Biochemist: A glutamate on a target loop meets a tyrosine, an arginine and a lysine from our starting antibody Fv. The target is a DUF5678 domain-containing protein from Bacteria candidate phyla.

Target sequence: MAAIDWTKIYKKYKGLWVALKDDEQTVISSGKTLKETAEKAKTKGFEKPIFMRIPQRVSYFAGKNYIR

Starting Fv: VH: QVQLVQSGGEVKKPGASVKVSCKASGYTFTDYGISWVRQAPGQGLEWMGWINPKLGITNYEQKFQGRVTMTTDTSTGTAYMELRSLTSDDTAVYYCARIKIIPFLGTVIVGMRVWGQGTTVTVSS VL: DIQLTQSPDSLAVSLGERATINCKSSQSVYDREDGADYFAWYQQKPGQPPKLLIYWASMLASGVPDRFSGSGSGTDFTLTISSLQAEDVAVYYCQQSLRGPVTFGGGTKVDIK

A model of the two together, with the target as the first chain:
């Protein structure tokens, strides 16, 4: 089992939202906002993809939710 | 198929410790974190903390700080939660859940999609 | 810590009718940089782990029926079941994850009237 290579996703999508397939690796759509990204995925026939935000800047241990 | 399978139920006496296991399968273990959530009988959900197996980083809810240890064994794809100095208030179902990790940002929690089946821990005299 | 207060604690709704559950956070869970709320809803049936219904406040998780919807932003959030079905009898929990620790609402029990 190979680890997910986030370097390629980061390089292409930094600062954007992405909609992913269930593998959480294959990008269906991207956009500047969550709403735009969701609408694009829906147009491609993906109603309930997995959404995430790709950060603009690289930062180790700088997650918003769990940096104290 | 992505799956988290937890160890069986346990009965403990006050003052003892318990160590619950959570075996992951169907994905690369170090690509995701593991969180722990418990639920006392008839009560709501209580966050306990999480572990990032790739970086070895843990974050414990303050209530459990000093009593809980979360670890992983990456060779078996297994997460562990140990809770020490048990009291009857620790009687609960303990769940593990997979959380999304983004390298370069640490851990990002965006809703937990994959849960273990739960482990009932009963603490009684 | 961000506290989440759900209302009501329980409700009974006739089959096919609308159920509405509210959750209020003590602080905003909206992130201006990302332009989104770090907010989710879960369903839990007896003897089962929680099941993710909605994340980012309004995005349905895979396998969740379209009768479920989430709305709201900042501090006030709503889960709506547009036409209650028998299988929707459960306890529903809100969750925030903008700021550690992750916190859950106290739960709302939904029953058939």
């Amino acid at each position: 089992m190979a680890a997910i290579d986030w370097t390629k996703i980061y390089k292409k999508y930094k600062g954007l939202w992405v909609a992913l397939k269930d593998d959480e690796q294959t990008v269906i759509s991207s956009g500047k906002t969550l709403k735009e990204t969701a609408e694009k995925a829906k147009t491609k026939g993906f109603e309930k993809p997995i959404f995430m935000r790709i950060p603009q800047r690289v930062s180790y241990f700088a997650g918003k939710n769990y940096i104290r | 198929q992505v799956q988290l399978v937890q160890s069986g139920g346990e009965v403990k006496k006050p003052g003892a410790s318990v160590k619950v296991s959570c075996k992951a399968s169907g994905y690369t273990f170090t690509d995701y974190g593991i969180s722990w959530v418990r639920q006392a009988p008839g009560q709501g959900l209580e966050w306990m903390g999480w572990i990032n197996p790739k970086l070895g980083i843990t974050n414990y809810e303050q209530k459990f700080q000093g009593r809980v240890t979360m670890t992983t064994d990456t060779s078996t794809g297994t997460a562990y939660m140990e809770l020490r100095s048990l009291t009857s208030d620790d009687t609960a179902v303990y769940y593990c859940a997979r959380i999304k990790i983004i390298p370069f940002l640490g851990t990002v929690i965006v809703g937990m999609r994959v849960w273990g089946q739960g482990t009932t821990v009963t603490v009684s005299s | 810590d961000i506290q989440l207060t759900q209302s009501p604690d329980s409700l009974a709704v006739s089959l096919g009718e609308r159920a509405t559950i509210n959750c209020k956070s003590s602080q905003s869970v909206y992130d201006r940089e990302d332009g989104a709320d770090y907010f989710a809803w879960y369903q839990q049936k007896p003897g089962q782990p929680p099941k993710l219904l909605i994340y980012w406040a309004s995005m349905l998780a895979s396998g969740v029926p379209d009768r479920f919807s989430g709305s709201g932003s900042g501090t006030d959030f709503t889960l709506t079941i547009s036409s209650l079905q028998a299988e929707d009898v459960a306890v529903y929990y809100c969750q925030q994850s903008l700021r550690g620790p992750v916190t859950f609402g106290g739960g709302t029990k939904v029953d058939i009237k």

Structural biologist: All the structures and binding outcomes here come from computation, not measurement. Numbering is sequential along each chain. HC and LC mark the antibody's heavy and light chains, and unmarked residues are the target's.

Biochemist: Is binding preserved, improved or reduced following HC Asp31 to Glu, HC Asn59 to Asp and LC Tyr55 to Ile?

Structural biologist: Reduced, in the prediction. HC Asp31 lies against Ala3 and Ile4 and hydrogen-bonds to the Ile4 backbone, whereas glutamate, perhaps too long, only grazes Gln25. LC Ile55 loses the tyrosine's bonds to the Pro49 and Phe51 backbone, and HC Asp59 loses marginal contacts. The start remains the running best.

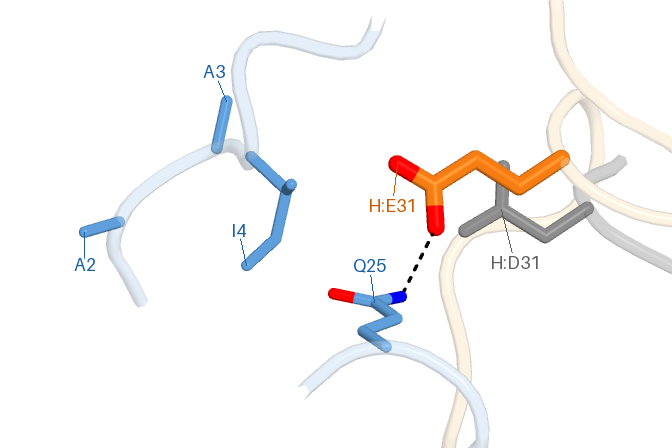
HC Asp31 to Glu near Ala3, Ile4 and Gln25, with the old side chain gray, the new one orange and target residues blue. These views use one predicted model apiece and draw its polar contacts as dashes; some don't hold up in repeat predictions, and the text doesn't count them.

Biochemist: After HC Lys100 to Met, HC Leu105 to Thr and LC Leu60 to Gln, does binding go down?

Structural biologist: No, predicted binding goes up instead. HC Met100 gives up a salt bridge to Glu24 but rests against it and Met52. HC Thr105 trades Pro55 for Val58, and the amide of LC Gln60 adds a hydrogen bond to Lys48. Any of these could help, and all three carry forward.

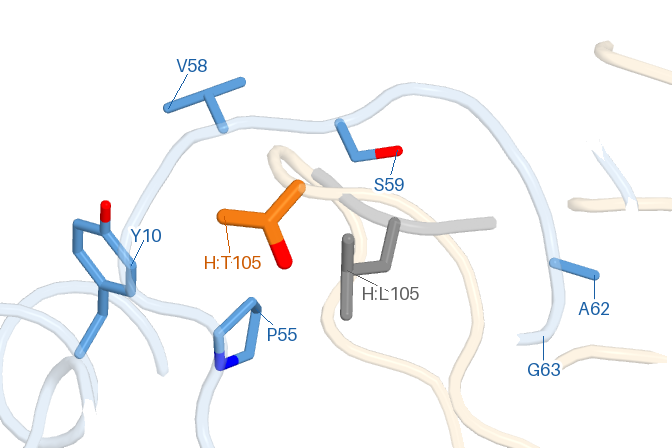
HC Leu105 to Thr near Pro55, Val58 and Ser59.

Biochemist: Would HC Ile101 to Thr with HC Ile109 to Tyr be a gain or a loss?

Structural biologist: A predicted gain, and both join the running best. HC Ile109 has no stable contact, but tyrosine reaches Met52 and hydrogen-bonds to the Arg53 backbone. That pairing of ring and hydroxyl plausibly helps, although HC Thr101, which makes no lasting contact, could act indirectly.

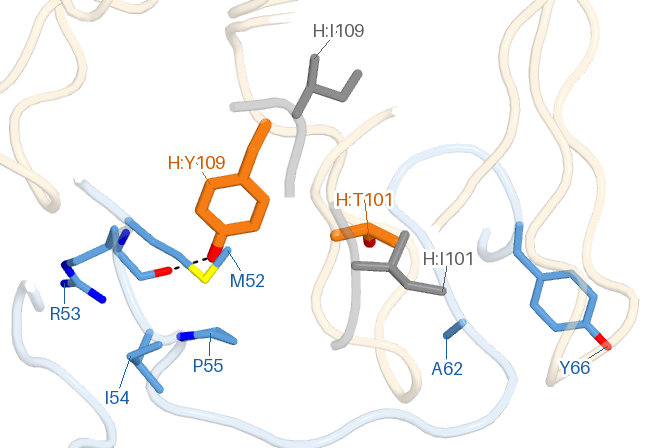
HC Ile109 to Tyr and HC Ile101 to Thr, with Met52 and Arg53.

Biochemist: Is binding preserved, improved or reduced with HC Arg98 to Gln, HC Pro103 to Met and LC Trp56 to Met?

Structural biologist: Greatly reduced, by prediction. In the running best, HC Arg98 pairs with Glu24, HC Pro103 meets Trp6, and LC Trp56 touches Trp17 and Leu34 while bonding to the Phe51 backbone. The variant cannot be placed reliably on the target, so its contacts are unknown.

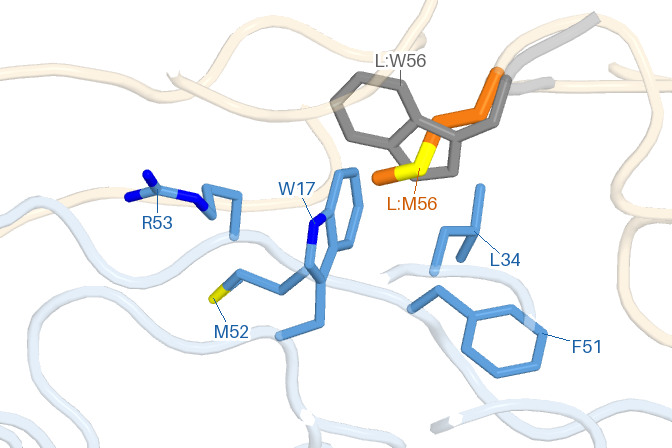
LC Trp56 to Met, overlaid on the earlier design's pose, near Trp17, Leu34 and Phe51.

Biochemist: Does binding fall after HC Tyr32 to Phe, HC Leu55 to Thr and HC Thr105 to Gln?

Structural biologist: Yes, it is predicted to fall. HC Phe32 still touches Ile4 and Glu24 but lacks the hydroxyl that bonds to Glu24. That may outweigh the contacts HC Gln105 gains with Pro55, Val58 and Ser59. HC position 55 has no stable contact either way.

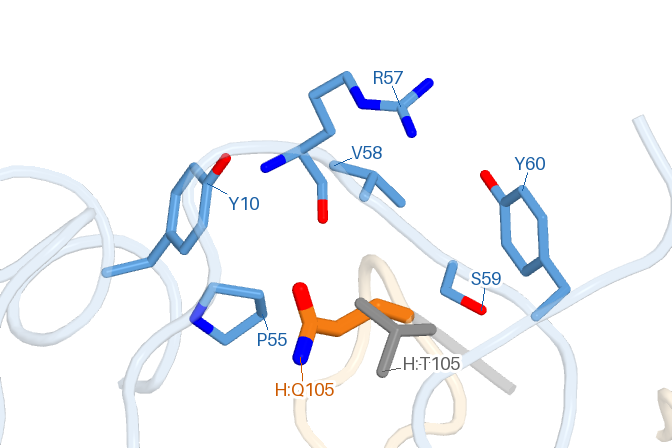
HC Thr105 to Gln near Pro55, Val58 and Ser59.

Biochemist: Would HC Pro103 to Ile, HC Phe104 to Ile and LC Leu98 to Asp be a gain or a loss?

Structural biologist: A computed loss. HC Ile103 loses Trp6, while HC Ile104 loses a backbone bond to Ser59 and only brushes Tyr60. Neighbouring HC residues also leave Met52, suggesting that two branched side chains unsettle this loop. LC position 98 stays peripheral.

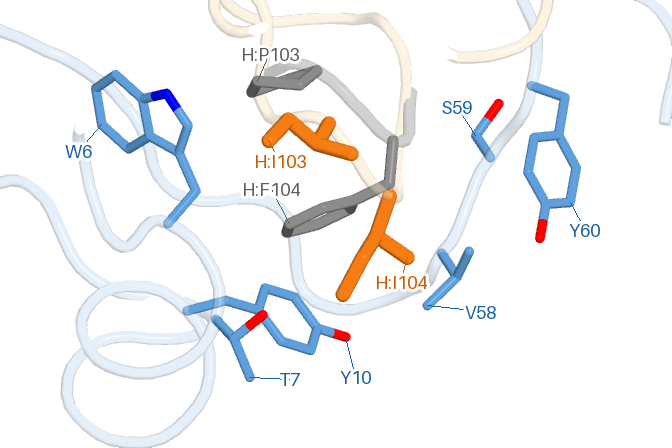
HC Phe104 to Ile and HC Pro103 to Ile near Trp6, Ser59 and Tyr60.

Biochemist: Do HC Met100 to Leu, HC Gly106 to Glu and LC Met59 to Phe preserve, improve or reduce binding?

Structural biologist: Predicted binding is roughly preserved. HC Leu100 keeps Met52, and LC Phe59 keeps Leu34 and Phe51 while adding Ala38, so both sites seem to accept another hydrophobic residue. HC Glu106 reaches Phe61, but the running best is unchanged.

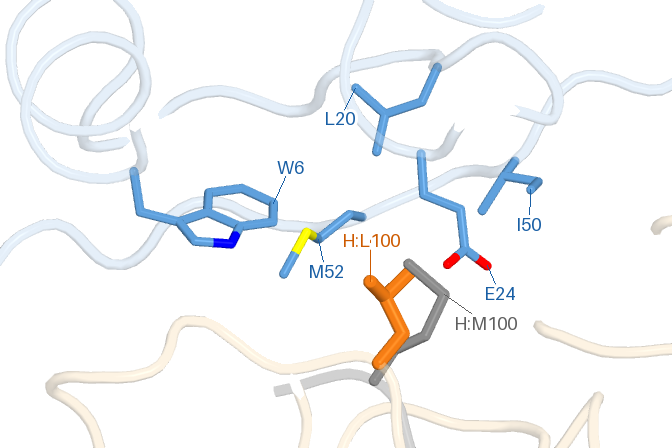
HC Met100 to Leu near Glu24, Ile50 and Met52.

Biochemist: With HC Thr105 back to Leu and LC Tyr30 to Phe, does binding drop?

Structural biologist: No, it stays about level in the model, and neither is kept. Where threonine now only skims the target, HC Leu105 meets Tyr10, Pro55 and Val58 and bonds to Ser59 through its backbone. LC position 30 remains unengaged. The extra contacts bring no evident benefit.

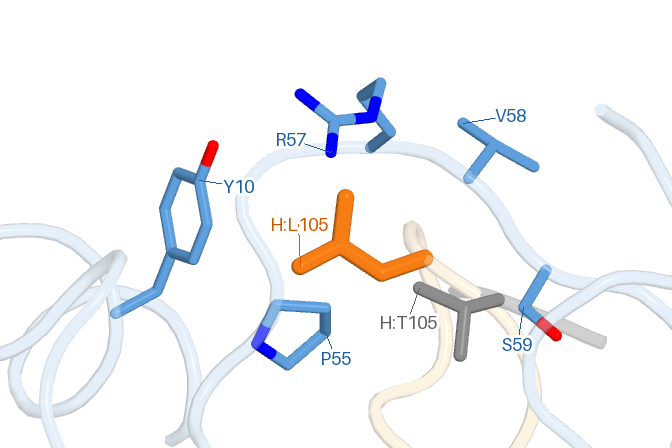
HC Thr105 to Leu near Tyr10, Pro55 and Val58.

Biochemist: Gain or loss for LC Tyr38 to Trp, LC Tyr55 to Ser and LC Pro101 to Thr?

Structural biologist: A predicted gain, and all three carry forward. Their own contacts do not explain it: LC Ser55 loses the bonds to Pro49 and Phe51, LC Trp38 just grazes Arg68, and LC Thr101 has no stable partner. The antibody shifts, however, bringing LC Glu33 against Arg53 and LC Trp56 against Phe51, so the overall fit may improve.

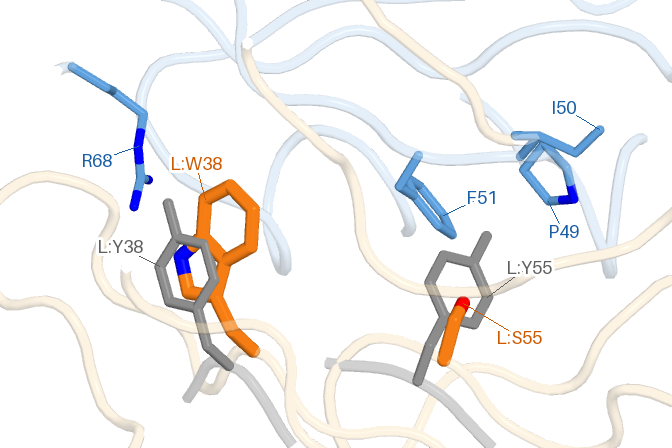
LC Tyr55 to Ser and LC Tyr38 to Trp, with Pro49, Phe51 and Arg68.

Biochemist: Is binding preserved, improved or reduced following HC Arg98 to Gln and HC Phe104 to Ile?

Structural biologist: Reduced, as modelled. HC Phe104 now nestles among Trp6, Tyr10, Val58 and Phe61, and the smaller isoleucine keeps only the first two. Neutral HC Gln98 loses the Glu24 salt bridge, though HC Arg113 forms one instead. Either substitution could be responsible.

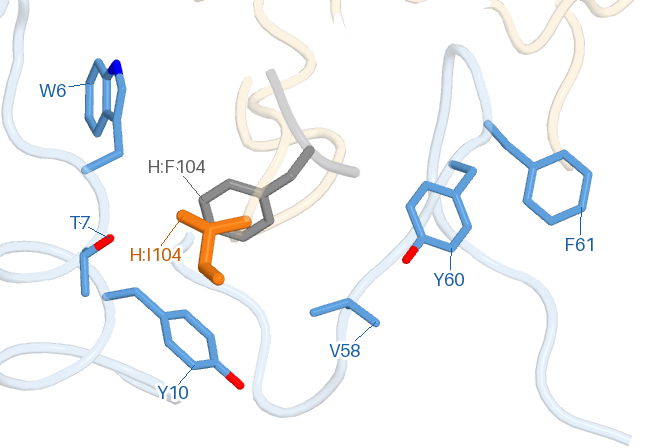
HC Phe104 to Ile near Trp6, Tyr10, Val58 and Phe61.

Biochemist: After HC Phe104 to Val and HC Arg113 to Leu, does binding go down?

Structural biologist: Yes, computed binding goes down. HC Val104 merely brushes Val58 and Tyr60, while HC Leu113 retains the arginine's contact with Ile50. Valine seems too small for the aromatic patch, though the lost charge may matter too.

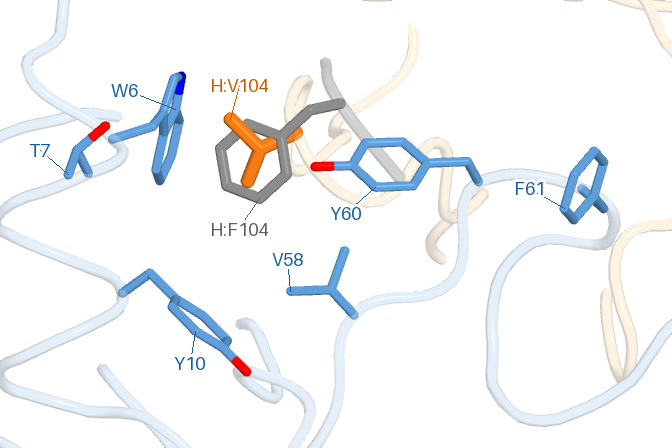
HC Phe104 to Val near Trp6, Tyr10, Val58 and Tyr60.

Biochemist: Would HC Asp31 to Ile with LC Ser62 to His be a gain or a loss?

Structural biologist: A predicted loss. Isoleucine's side chain cannot hydrogen-bond to the Ile4 backbone, and HC Thr28 and HC Tyr32 also lose contacts along the target's N-terminus. LC His62 keeps serine's bond to Asp22, so the loosened N-terminus looks the likelier cause.

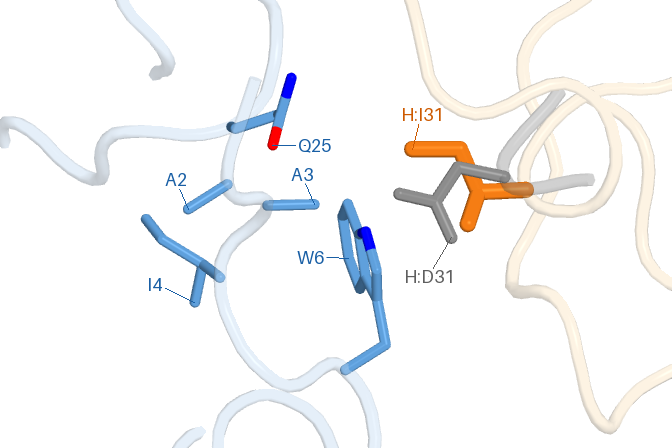
HC Asp31 to Ile near Ala3, Ile4 and Trp6.

Biochemist: Do HC Leu55 to Tyr and LC Asp34 to Gln preserve, improve or reduce binding?

Structural biologist: They are expected to reduce it. LC Gln34 keeps the backbone bond to Trp17 and still lies against Arg53, but has no charge for the salt bridge. HC Tyr55 loses leucine's contact with Tyr60, and HC Phe104 slips off Trp6 and Tyr10, so both chains may contribute.

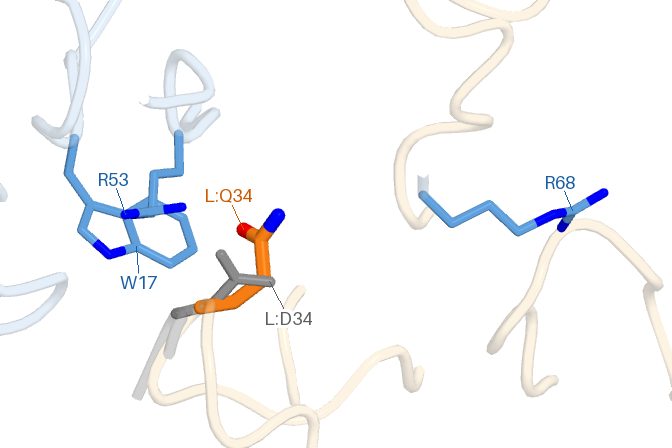
LC Asp34 to Gln near Trp17 and Arg53.

Biochemist: Does binding fall after HC Arg98 to Asn, HC Thr101 to Asn and LC Ser62 to Asp?

Structural biologist: Yes, the prediction falls steeply. HC Asn98 loses the Glu24 salt bridge, and LC Asp62 replaces a hydrogen bond to Asp22 with a nearby negative charge, which probably repels it. The antibody also shifts, while HC position 101 still only grazes Trp6.

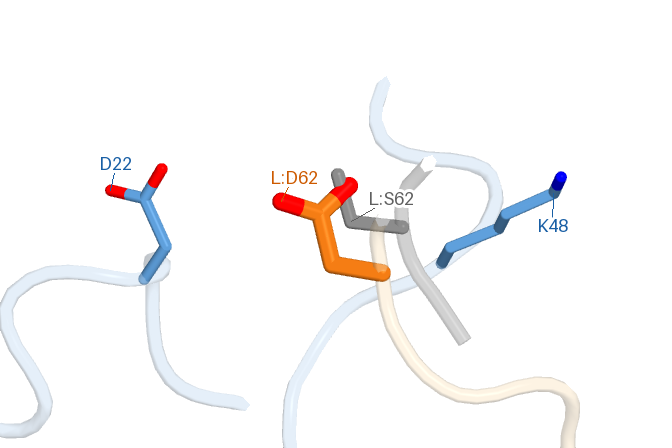
LC Ser62 to Asp near Asp22 and Lys48.

Biochemist: Gain or loss for HC Leu55 to Phe, HC Ile102 to Gln and HC Arg113 to Asn?

Structural biologist: A large predicted loss. HC Ile102 fits against Trp6, Ile54 and Pro55, a nonpolar surface that seems ill suited to glutamine, which makes only glancing contacts. HC Phe55 loses Tyr60, and HC Asn113 exchanges Ile50 for a hydrogen bond to Glu24. Their effects cannot be separated.

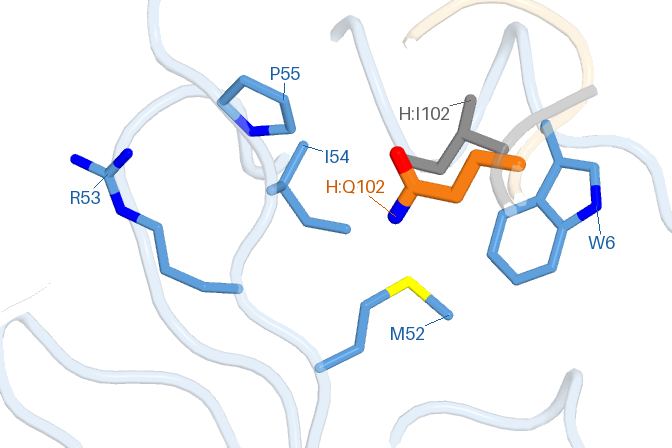
HC Ile102 to Gln near Trp6, Ile54 and Pro55.

Biochemist: Is binding preserved, improved or reduced with HC Asp31 to Ser, HC Phe104 to Val and LC Ser62 to Asp?

Structural biologist: Reduced, in the model. HC Ser31 loses the Ile4 backbone bond, HC Val104 retains only a light touch on Val58, and LC Asp62 again sets acid beside acid at Asp22. Each is a plausible cost.

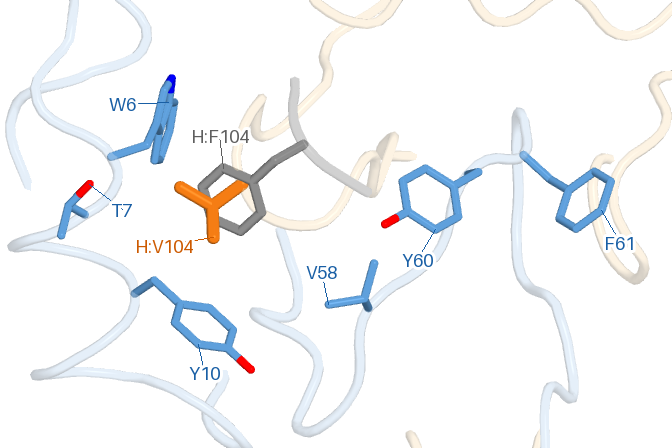
HC Phe104 to Val, with Trp6, Tyr10, Val58 and Phe61.

Biochemist: After HC Met100 to Glu, HC Phe104 to Val and LC Asp34 to Ile, does binding drop?

Structural biologist: Yes, predicted binding drops sharply. HC Met100 rests against Glu24, Ile50 and Met52, whereas glutamate brings a like charge close to Glu24. HC Val104 hardly reaches the aromatic patch, LC Ile34 loses the Arg53 salt bridge, and the antibody shifts and sheds contacts with the target's N-terminus.

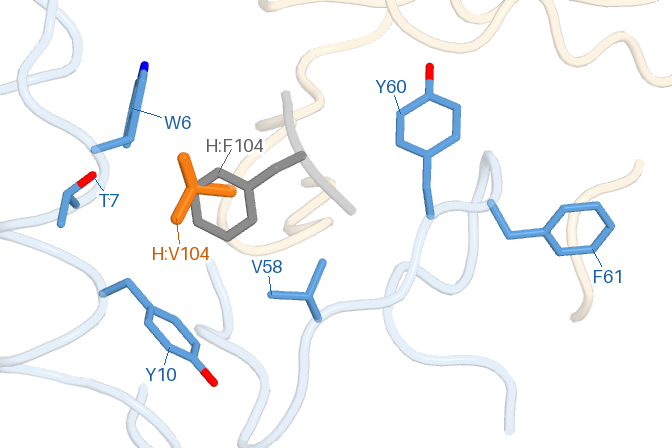
HC Phe104 to Val near Trp6, Thr7, Tyr10 and Val58.

Biochemist: Would HC Leu55 to Ile with LC Trp56 to Asp be a gain or a loss?

Structural biologist: A computed loss. LC Trp56 spans Trp17, Leu34 and Phe51 and bonds to the Phe51 backbone. Aspartate keeps only Leu34, probably being too small and polar for this patch. HC Ile55 also loses Tyr60.

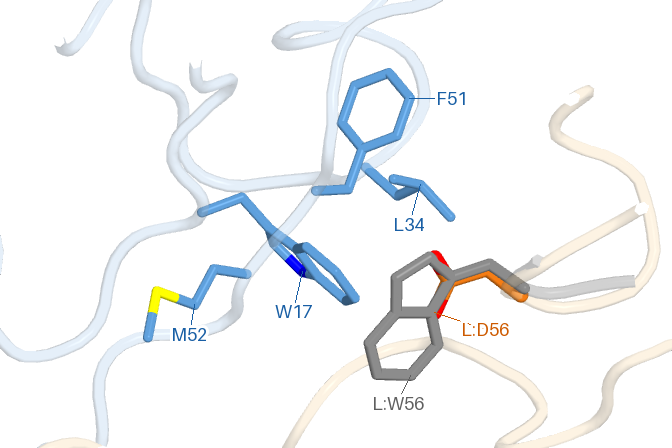
LC Trp56 to Asp near Trp17, Leu34 and Phe51.

Biochemist: Which design is best overall?

Structural biologist: The one carrying HC Met100, HC Thr101, HC Thr105 and HC Tyr109, with LC Trp38, LC Ser55, LC Gln60 and LC Thr101. Its predicted binding is far better than the start's, and its interface is modelled with confidence.

Its sequence: VH: QVQLVQSGGEVKKPGASVKVSCKASGYTFTDYGISWVRQAPGQGLEWMGWINPKLGITNYEQKFQGRVTMTTDTSTGTAYMELRSLTSDDTAVYYCARIMTIPFTGTVYVGMRVWGQGTTVTVSS VL: DIQLTQSPDSLAVSLGERATINCKSSQSVYDREDGADWFAWYQQKPGQPPKLLISWASMQASGVPDRFSGSGSGTDFTLTISSLQAEDVAVYYCQQSLRGTVTFGGGTKVDIK

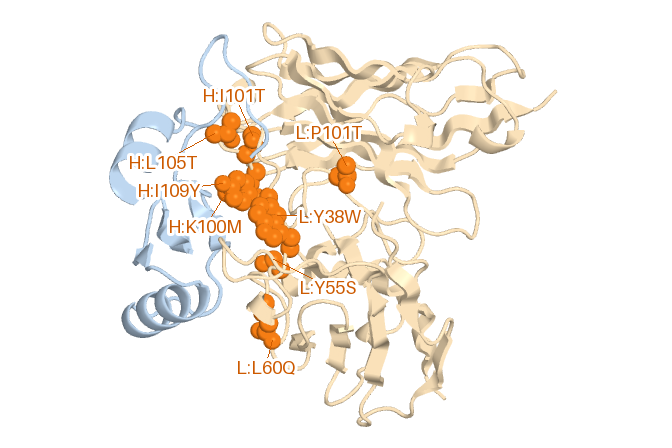
The final complex, with the target pale blue, the binder pale orange and side chains that differ from the start as orange spheres.

Biochemist: So what does this target want from a binder?

Structural biologist: The substitutions come in groups, so individual roles are inferred. The predictions favor a hydrophobic centre: an aromatic ring at HC 104 against Trp6, Tyr10, Val58 and Phe61, nonpolar side chains at HC 100 and HC 102, and tyrosine at HC 109 for Met52 and the Arg53 backbone. They also favor LC Trp56 and a hydrophobic residue at LC 59 over Leu34 and Phe51, and HC Leu55 against Tyr60.

Around that centre, they favor matched polar partners: HC Asp31 for the Ile4 backbone, HC Tyr32 and HC Arg98 for Glu24, LC Asp34 for Arg53, LC Gln60 for Lys48, and a neutral hydrogen-bonding residue at LC 62 for Asp22. They disfavor shrinking HC Phe104 or LC Trp56, removing the charges that face Glu24 and Arg53, and placing acids beside Asp22 or Glu24.